Engineer: The surface in question lies on a bacterial four-helix bundle protein, and the binder covering it is an antibody Fv with a heavy chain (HC) and a light chain (LC).

Target: MQEAKFSFEDLEVWKKAVEFASNVIRLTEKIETDRKHYRLIENCESAASSIAANIAEGKGRYSKKEFVHFLYIARGSLYESITQLIIFHKNEWISMEDIQRIKIDGGVIGKMISSLINSIKEGNLIACSP

Starting design: VH: EVKLLESGPGLVQPSQTLSLTCTVSGFSLTSYHVSWVRQPPGKGLEWIAAIADDGSTYYNSALKSRLSINRDTSKSQVFLKMNSLQTEDTAIYFCTRSQIGEPFPYWGPGTMVTVSS VL: DIQMTQSPPSLSASLGDKVTITCQASQDISFNLAWYQQKPGKAPRQLIRYADILQLGTPSRFSGSGSGRDFSFSISNVASEDIASYYCLQDNRQLTFGAGTKLEIK

The predicted pose of the binder on its target:
């Protein structure tokens, strides 16, 4: 069967952001706490999934300025999710190994987003949406 | 299985027009940029032209007056034309795929063009 | 146009050495720099992008660093298969390659 594909699915940063969000969800599903902290956990998952969602939304816009706007929002969502995971680690909800891996993966995504923003602002070759 | 393959005339005479074709497979020309990069014998790499996913064209400013790039998306082909050839245009010509933030991860094997009388 | 100054133009190394190649941009290009390996008779292969992000399949003995204007590329534990020319590329505006560095093994 031939796989249907949207144009934003070709962006490497989108692919990595999807995998990052998936990994965050798998990690948070294992969290056990003495009290219910469902809202904090759900906010972290929402921030993580918002990274890819904002990249895709920006790619769907026709202007360079709007794409940059959504890329900034995506980077903000990345920082929010990383901050919340650090908080979870300080409460011993996730291990040192988990937080180190997440920070490495997030750092790569952050560099990809920042370099993409700069390329668009400097007038480099840009993929334009149909 | 992304592939790019260049084809061209091999030997051409000065003042003639070079016509090169890049045939691609494994991706749509409407989703990616395709660029031409050349390398004179024993020398470095020089980007010369690109056609974006939306059909916009870009040229190396030093060569722009002699260059034309276009494509046929239904045949998965990109065409480069260079007028008024000179011996210093002798080079291997590569086509390569890119997208924003991801310069040139896929290259063709290149085609040698010799400009000689 | 952005000028890329790559040095040295050639290197000679023994197996197991660490070698370093530099590229300097004429203006700020943020992280928009990639490194390519070109073996004789072959098309270039991208090893690193965004200054320091290794492409899938690039051995961990390769590394990159830098931002803004000054960038470095290093090979630790040089092996015989590393005989090649190496190029930096900026893609910030109007794509410019460095002049290249030829690596030879003693």
């Amino acid at each position: 069967m031939q796989e249907a594909k949207f144009s934003f699915e070709d962006l490497e940063v989108w692919k990595k952001a999807v995998e990052f969000a998936s990994n965050v969800i798998r990690l948070t599903e294992k969290i056990e706490t003495d009290r219910k902290h469902y809202r904090l956990i759900e906010n972290c998952e929402s921030a993580a999934s918002s990274i890819a969602a904002n990249i895709a939304e920006g790619k769907g816009r026709y202007s360079k300025k709007e794409f940059v706007h959504f890329l900034y929002i995506a980077r903000g969502s990345l920082y929010e999710s990383i901050t919340q995971l650090i908080i979870f680690h300080k409460n011993e909800w996730i291990s040192m190994e988990d937080i180190q891996r997440i920070k490495i993966d997030g750092g790569v995504i952050g560099k990809m987003i920042s370099s993409l923003i700069n390329s668009i602002k400097e007038g480099n070759l840009i993929a334009c949406s149909p | 299985e992304v592939k790019l393959l260049e084809s061209g005339p091999g030997l051409v005479q000065p003042s003639q027009t070079l016509s090169l074709t890049c045939t691609v497979s494994g991706f749509s020309l409407t989703s990616y940029h395709v660029s031409w990069v050349r390398q004179p014998p024993g020398k470095g790499l020089e980007w010369i032209a690109a056609i974006a996913d939306d059909g916009s064209t870009y040229y190396n400013s030093a060569l722009k007056s002699r260059l034309s790039i276009n494509r046929d998306t239904s045949k998965s082909q990109v065409f480069l034309k260079m007028n008024s050839l000179q011996t210093e245009d002798t080079a291997i010509y590569f086509c390569t795929r890119s997208q924003i933030g991801e310069p040139f991860p896929y290259w063709g094997p290149g085609t040698m063009v010799t400009v000689s009388s | 146009d952005i000028q890329m100054t790559q040095s040295p133009p050639s290197l000679s190394a023994s197996l197991g050495d660490k070698v370093t190649i530099t590229c300097q941009a004429s203006q700020d290009i943020s992280f928009n720099l990639a490194w390519y390996q070109q073996k004789p008779g072959k098309a270039p292969r991208q090893l690193i992008r965004y200054a320091d992000i290794l492409q899938l399949g690039t051995p961990s003995r390769f590394s990159g660093s830098g931002s803004g204007r000054d960038f470095s590329f290093s090979i630790s534990n040089v092996a015989s298969e590393d005989i090649a020319s190496y190029y930096c590329l900026q893609d910030n505006r109007q794509l410019t390659f460095g002049a290249g560095t030829k690596l030879e093994i003693k």

What does it cover?

Analyst: Target residues D10 to E12, a helical face from V108 to I120, and the loop from N124 to I126. Numbering is sequential along each chain. All structures and binding effects here are computed, not measured, and may be mistaken.

Engineer: The starting design is our template, the best so far. The first round changes HC H to F at position 33 and D to V at 53, plus LC N to Y at 92. Is it worse at binding the target?

Analyst: Yes, it is predicted to be worse. HC H33 rests on target I126, HC D53 grazes K59, and LC N92 hydrogen-bonds to N118. The variant has no reliable pose, so the cause is unclear.

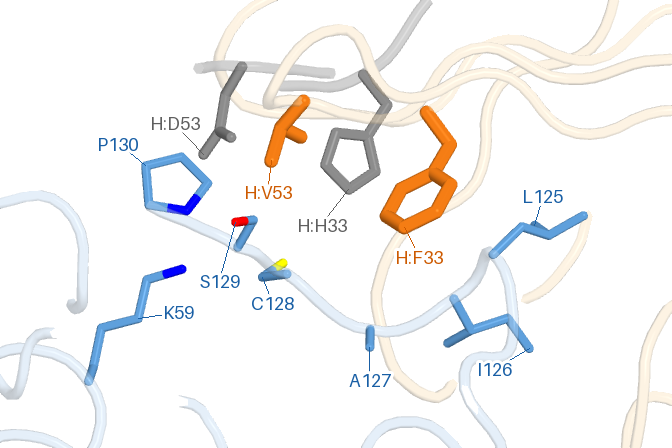
HC H to F at 33 and D to V at 53 near target I126 and K59, with old side chains gray, new orange and target blue. Dashes in these pictures mark polar contacts in a single prediction; the text follows the consensus of the predictions, so the two can differ.

Engineer: Is LC N to Y at position 32, with N to D at 92, worse than the template?

Analyst: Yes, far worse in the prediction, with no dependable placement. Both asparagines lie by target N118, where added bulk or charge may fit poorly.

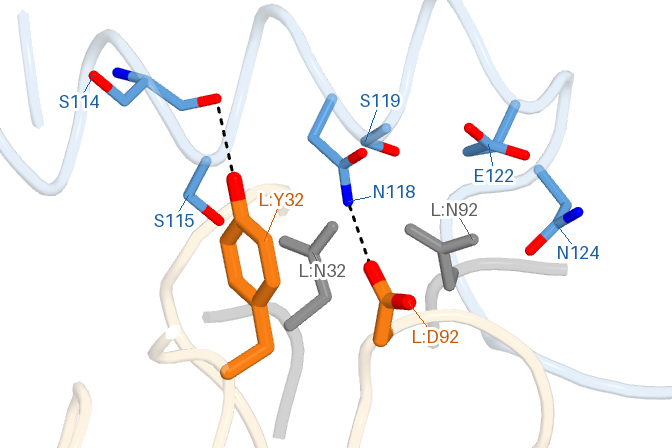
LC N to Y at 32 and N to D at 92, with target S115 and N118.

Engineer: Do HC I to L at position 100, P to D at 105 and LC Q to R at 94 make the binder less effective?

Analyst: No, it is predicted to be more effective and becomes the template. In CDR-H3, L100 keeps target L116 and I120 but trades I126 for S119, while neighboring G101 gains a backbone hydrogen bond to S115. Moving the side chain's branch may let the loop settle, though no substitution is isolated. HC D105 makes no lasting contact, and LC R94 brushes A127.

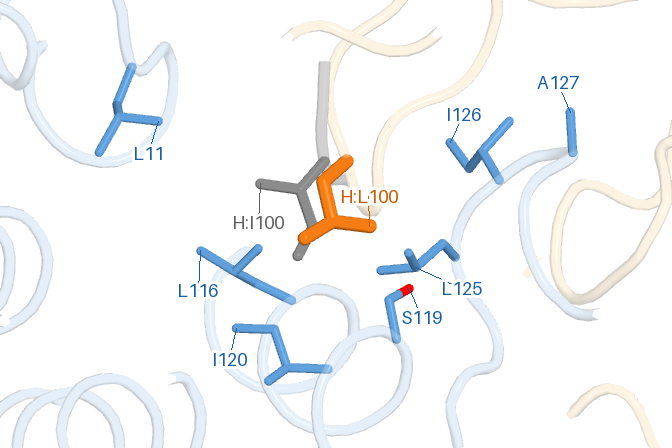
HC I to L at 100, with target L116, S119 and I120.

Engineer: Comment on HC Y to N at position 32 and Y to M at 58, with LC R to L at 93.

Analyst: They strongly disfavor predicted binding, and the pose is unresolved. HC Y32 bonds to the backbone of target D10, which shorter asparagine may not reach. The other two residues only skim the target loop.

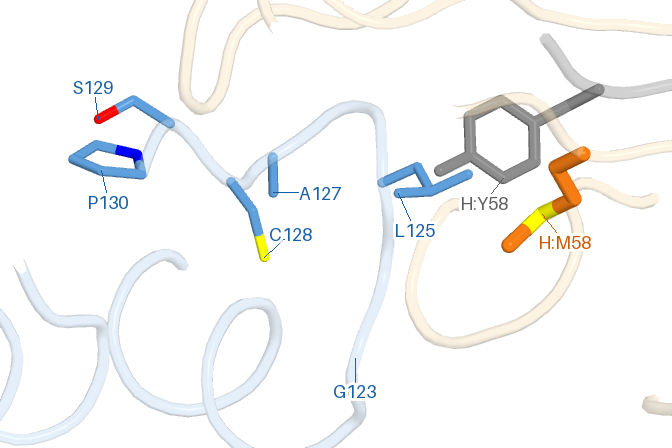
HC Y to M at 58, with target L125 and A127.

Engineer: Would I regret ordering HC Q to E at position 99, L to I at 100 and LC R to P at 94?

Analyst: Probably; predicted binding gets much worse, with no credible pose. HC Q99 bonds to the backbone of target D10 and E12, acidic neighbors that might repel glutamate. Proline could also distort CDR-L3.

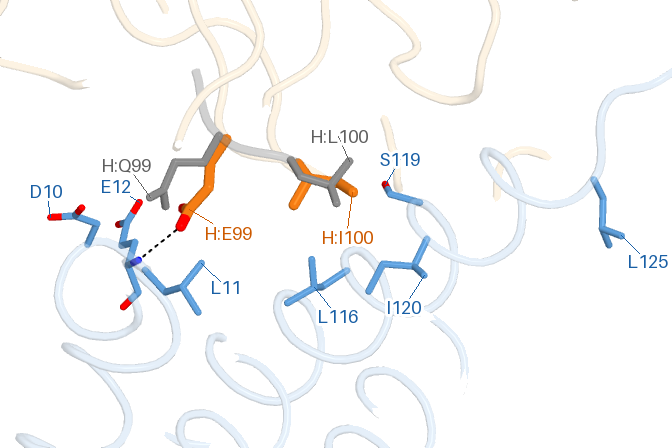
HC Q to E at 99 and L to I at 100, with target D10, E12 and L116.

Engineer: True or false: HC Q to A at position 99, with LC N to S at 92 and L to F at 95, binds less tightly.

Analyst: False; predicted binding is roughly equal, and the template stays. The pose shifts, and HC A99 loses the backbone bonds. LC S92 keeps target N118 and adds a backbone bond to N124, while LC F95 meets L125 instead of I126. Such gains may offset the losses.

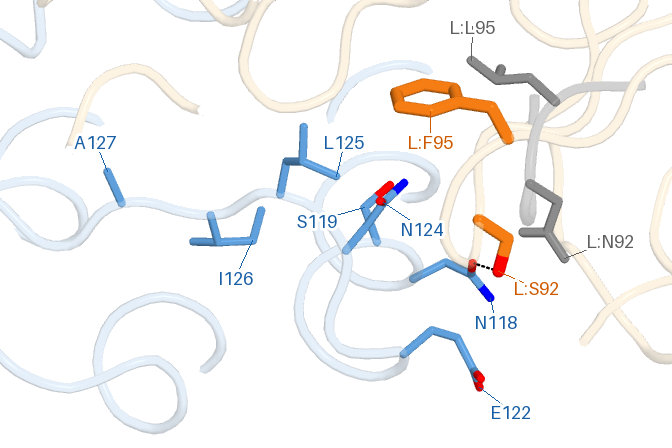
LC N to S at 92 and L to F at 95, with target N118, N124 and L125.

Engineer: Is HC E to Y at position 102, with LC N to R at 32 and I to K at 53, worse at binding the target?

Analyst: Yes, the prediction is far worse and the placement uncertain. HC E102 only grazes the target, but LC N32 bonds to S115, and LC I53 lies against V108 and K111. Added positive charge near that lysine may be unwelcome.

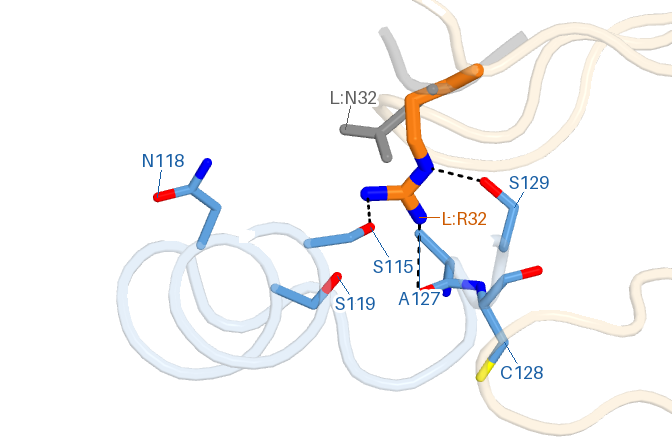
LC N to R at 32, with target S115 and N118.

Engineer: Is LC S to N at position 30, with D to F at 91, worse than the template?

Analyst: No, it's predicted to be better and is carried forward. Neither original residue has a persistent contact, F91 merely brushes target S115, and LC F31 and L95 lose packing. The contacts don't explain the gain.

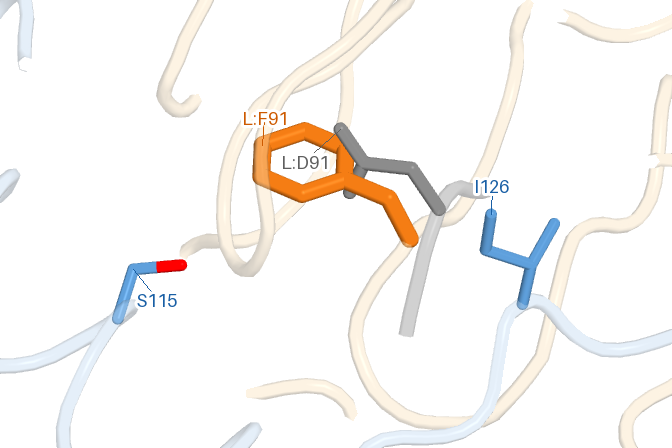
LC D to F at 91, with target S115 and I126.

Engineer: Do HC A to W at position 52 and G to F at 101 render the binder less effective?

Analyst: Yes, far less effective by prediction, with no trustworthy pose. HC A52 has no regular contact, but G101 bonds through its backbone to target S115 and S119. So close an approach probably leaves no room for a ring.

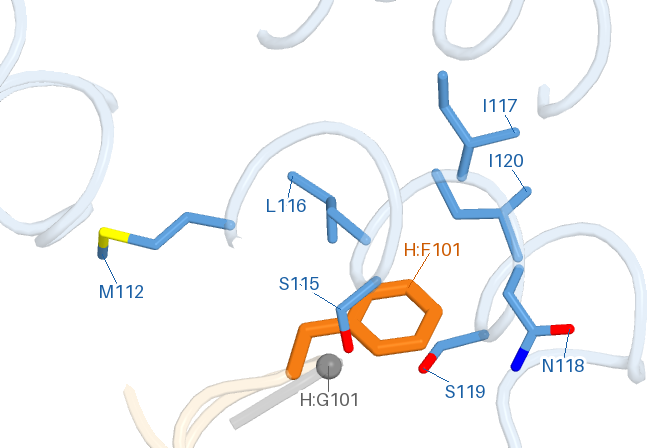
HC G to F at 101, laid onto the template's pose, with target S115 and S119.

Engineer: Comment on HC L to E at position 100 with LC I to V at 53.

Analyst: Together they favor predicted binding and give the new template. HC E100 still packs against target L116 and S119 and adds a hydrogen bond to S119, so its carbon stem and polar tip may both be useful. Smaller LC V53 keeps V108 but releases K111.

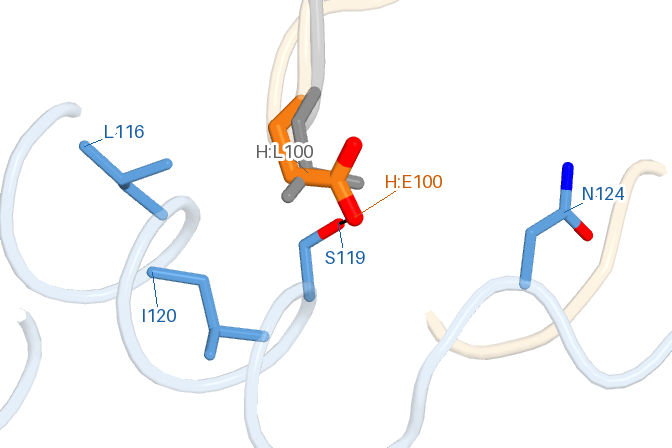
HC L to E at 100, with target L116 and S119.

Engineer: Would I regret HC S to A at position 31, Y to K at 32 and Y to D at 58?

Analyst: Probably; predicted binding gets worse. A31 loses a hydrogen bond to target D10, K32 loses one to E12, and D58 exchanges I126 and A127 for L125. The pose shifts and HC Q99 loses its backbone bonds, suggesting the tyrosines help seat the binder.

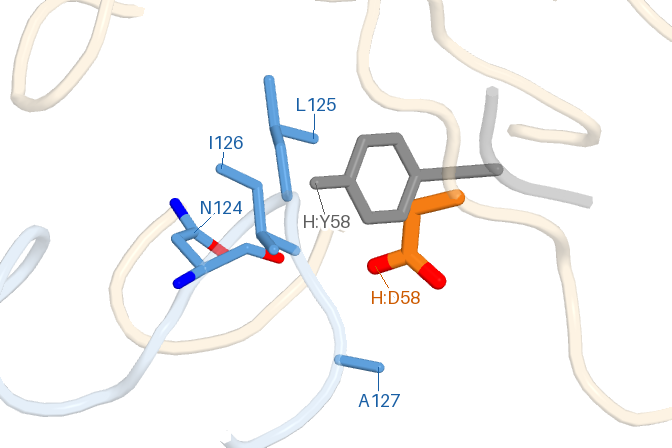
HC Y to D at 58, with target L125, I126 and A127.

Engineer: True or false: LC R to F at position 49, V to W at 53 and N to S at 92 weaken binding.

Analyst: True, as predicted. Framework F49 removes a like-charge pairing with target K16 and touches V108, and W53 spreads across I104 to K111. However, S92 keeps only its backbone bond to N118, and HC D105 approaches like-charged E12. Extra packing apparently doesn't compensate.

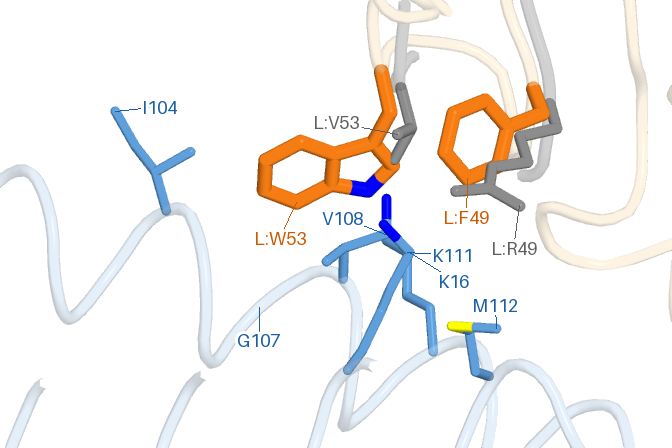
LC R to F at 49 and V to W at 53, with target K16, V108 and K111.

Engineer: Is HC D to F at position 53 and G to D at 101, with LC V to G at 53, worse at binding the target?

Analyst: Yes, it is predicted to be far worse, with no settled pose. HC D53 only grazes target K59, but LC glycine lacks a side chain to cover V108, and aspartate at HC 101 may crowd the helix.

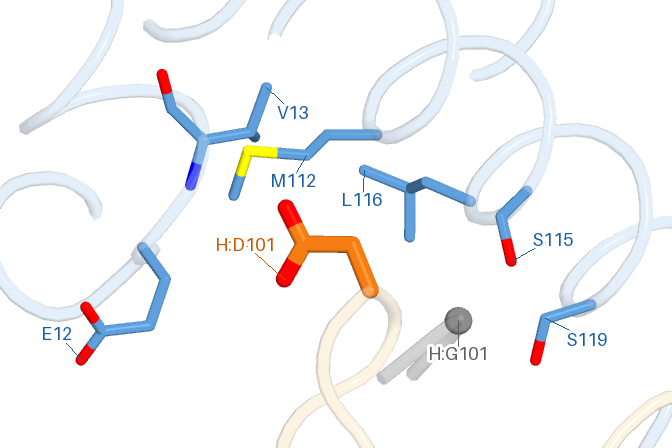
HC G to D at 101, laid onto the template's pose, with target S115 and S119.

Engineer: Is HC S to A at position 31, with S to T at 56, worse than the template?

Analyst: No, they're predicted to be comparable, so the template stays. A31 still packs on target D10 without the hydrogen bond, and position 56 has no stable contact either way. That bond seems dispensable.

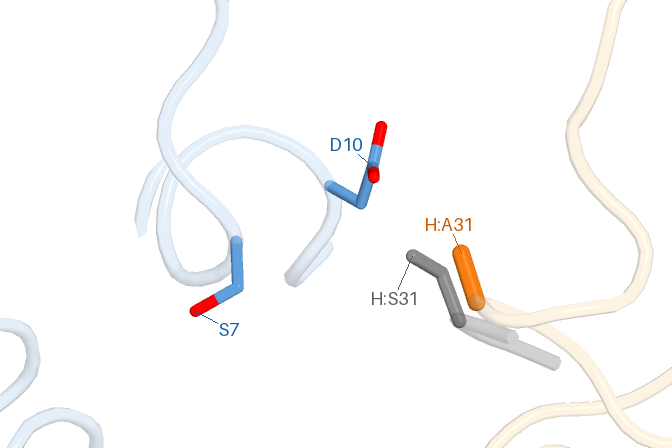
HC S to A at 31, with target S7 and D10.

Engineer: Do HC E to Q at position 100, with LC F to Y at 31 and R to N at 94, make it less effective?

Analyst: Yes, it is predicted to be less effective. HC Q100 and LC Y31 preserve the old contacts, but shorter LC N94 only skims target I126, where arginine packs. That loss may matter, though it isn't isolated.

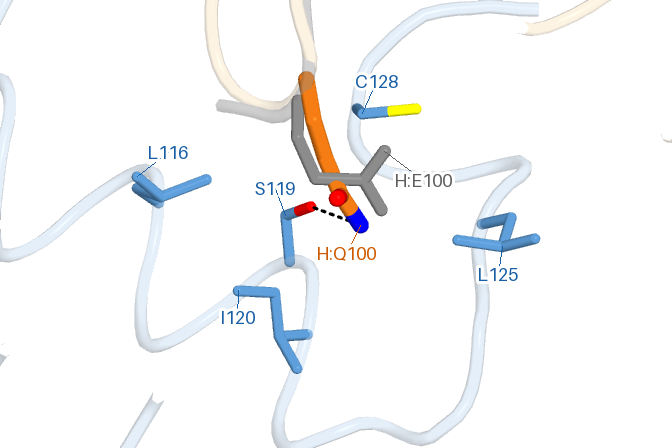
HC E to Q at 100, with target L116 and S119.

Engineer: Which design is best overall?

Analyst: The template carrying HC E100 and D105 with LC N30, V53, F91 and R94. Its predicted binding is far better than the start's, with moderate confidence in the interface.

Final design: VH: EVKLLESGPGLVQPSQTLSLTCTVSGFSLTSYHVSWVRQPPGKGLEWIAAIADDGSTYYNSALKSRLSINRDTSKSQVFLKMNSLQTEDTAIYFCTRSQEGEPFDYWGPGTMVTVSS VL: DIQMTQSPPSLSASLGDKVTITCQASQDINFNLAWYQQKPGKAPRQLIRYADVLQLGTPSRFSGSGSGRDFSFSISNVASEDIASYYCLQFNRRLTFGAGTKLEIK

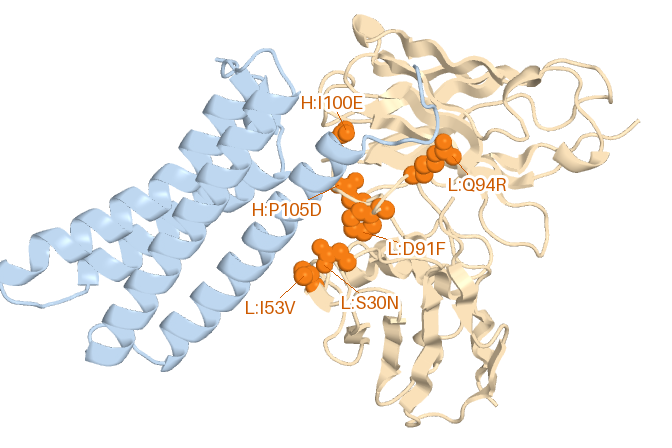
The final complex, with target pale blue, binder pale orange and changed side chains as orange spheres.

Engineer: What does this target want from a binder?

Analyst: The predictions favor a close fit to the helix: glycine at HC 101 against target S115 and S119, and a carbon stem with a polar tip, like glutamate, at HC 100. Compact amides at LC 32 and 92 suit S115 and N118. LC Y50 and acidic D52 engage K111, and a modest hydrophobe at LC 53 covers V108. HC Y32 and Q99 hold the D10 to E12 stretch, although Q99 can be traded for other contacts, while HC Y58 and LC R94 cover I126.

The predictions disfavor side chains at HC 101, bulk at LC 32, acid at HC 99 and replacing the HC tyrosines. Each appears only alongside other substitutions, so these cautions are inferences.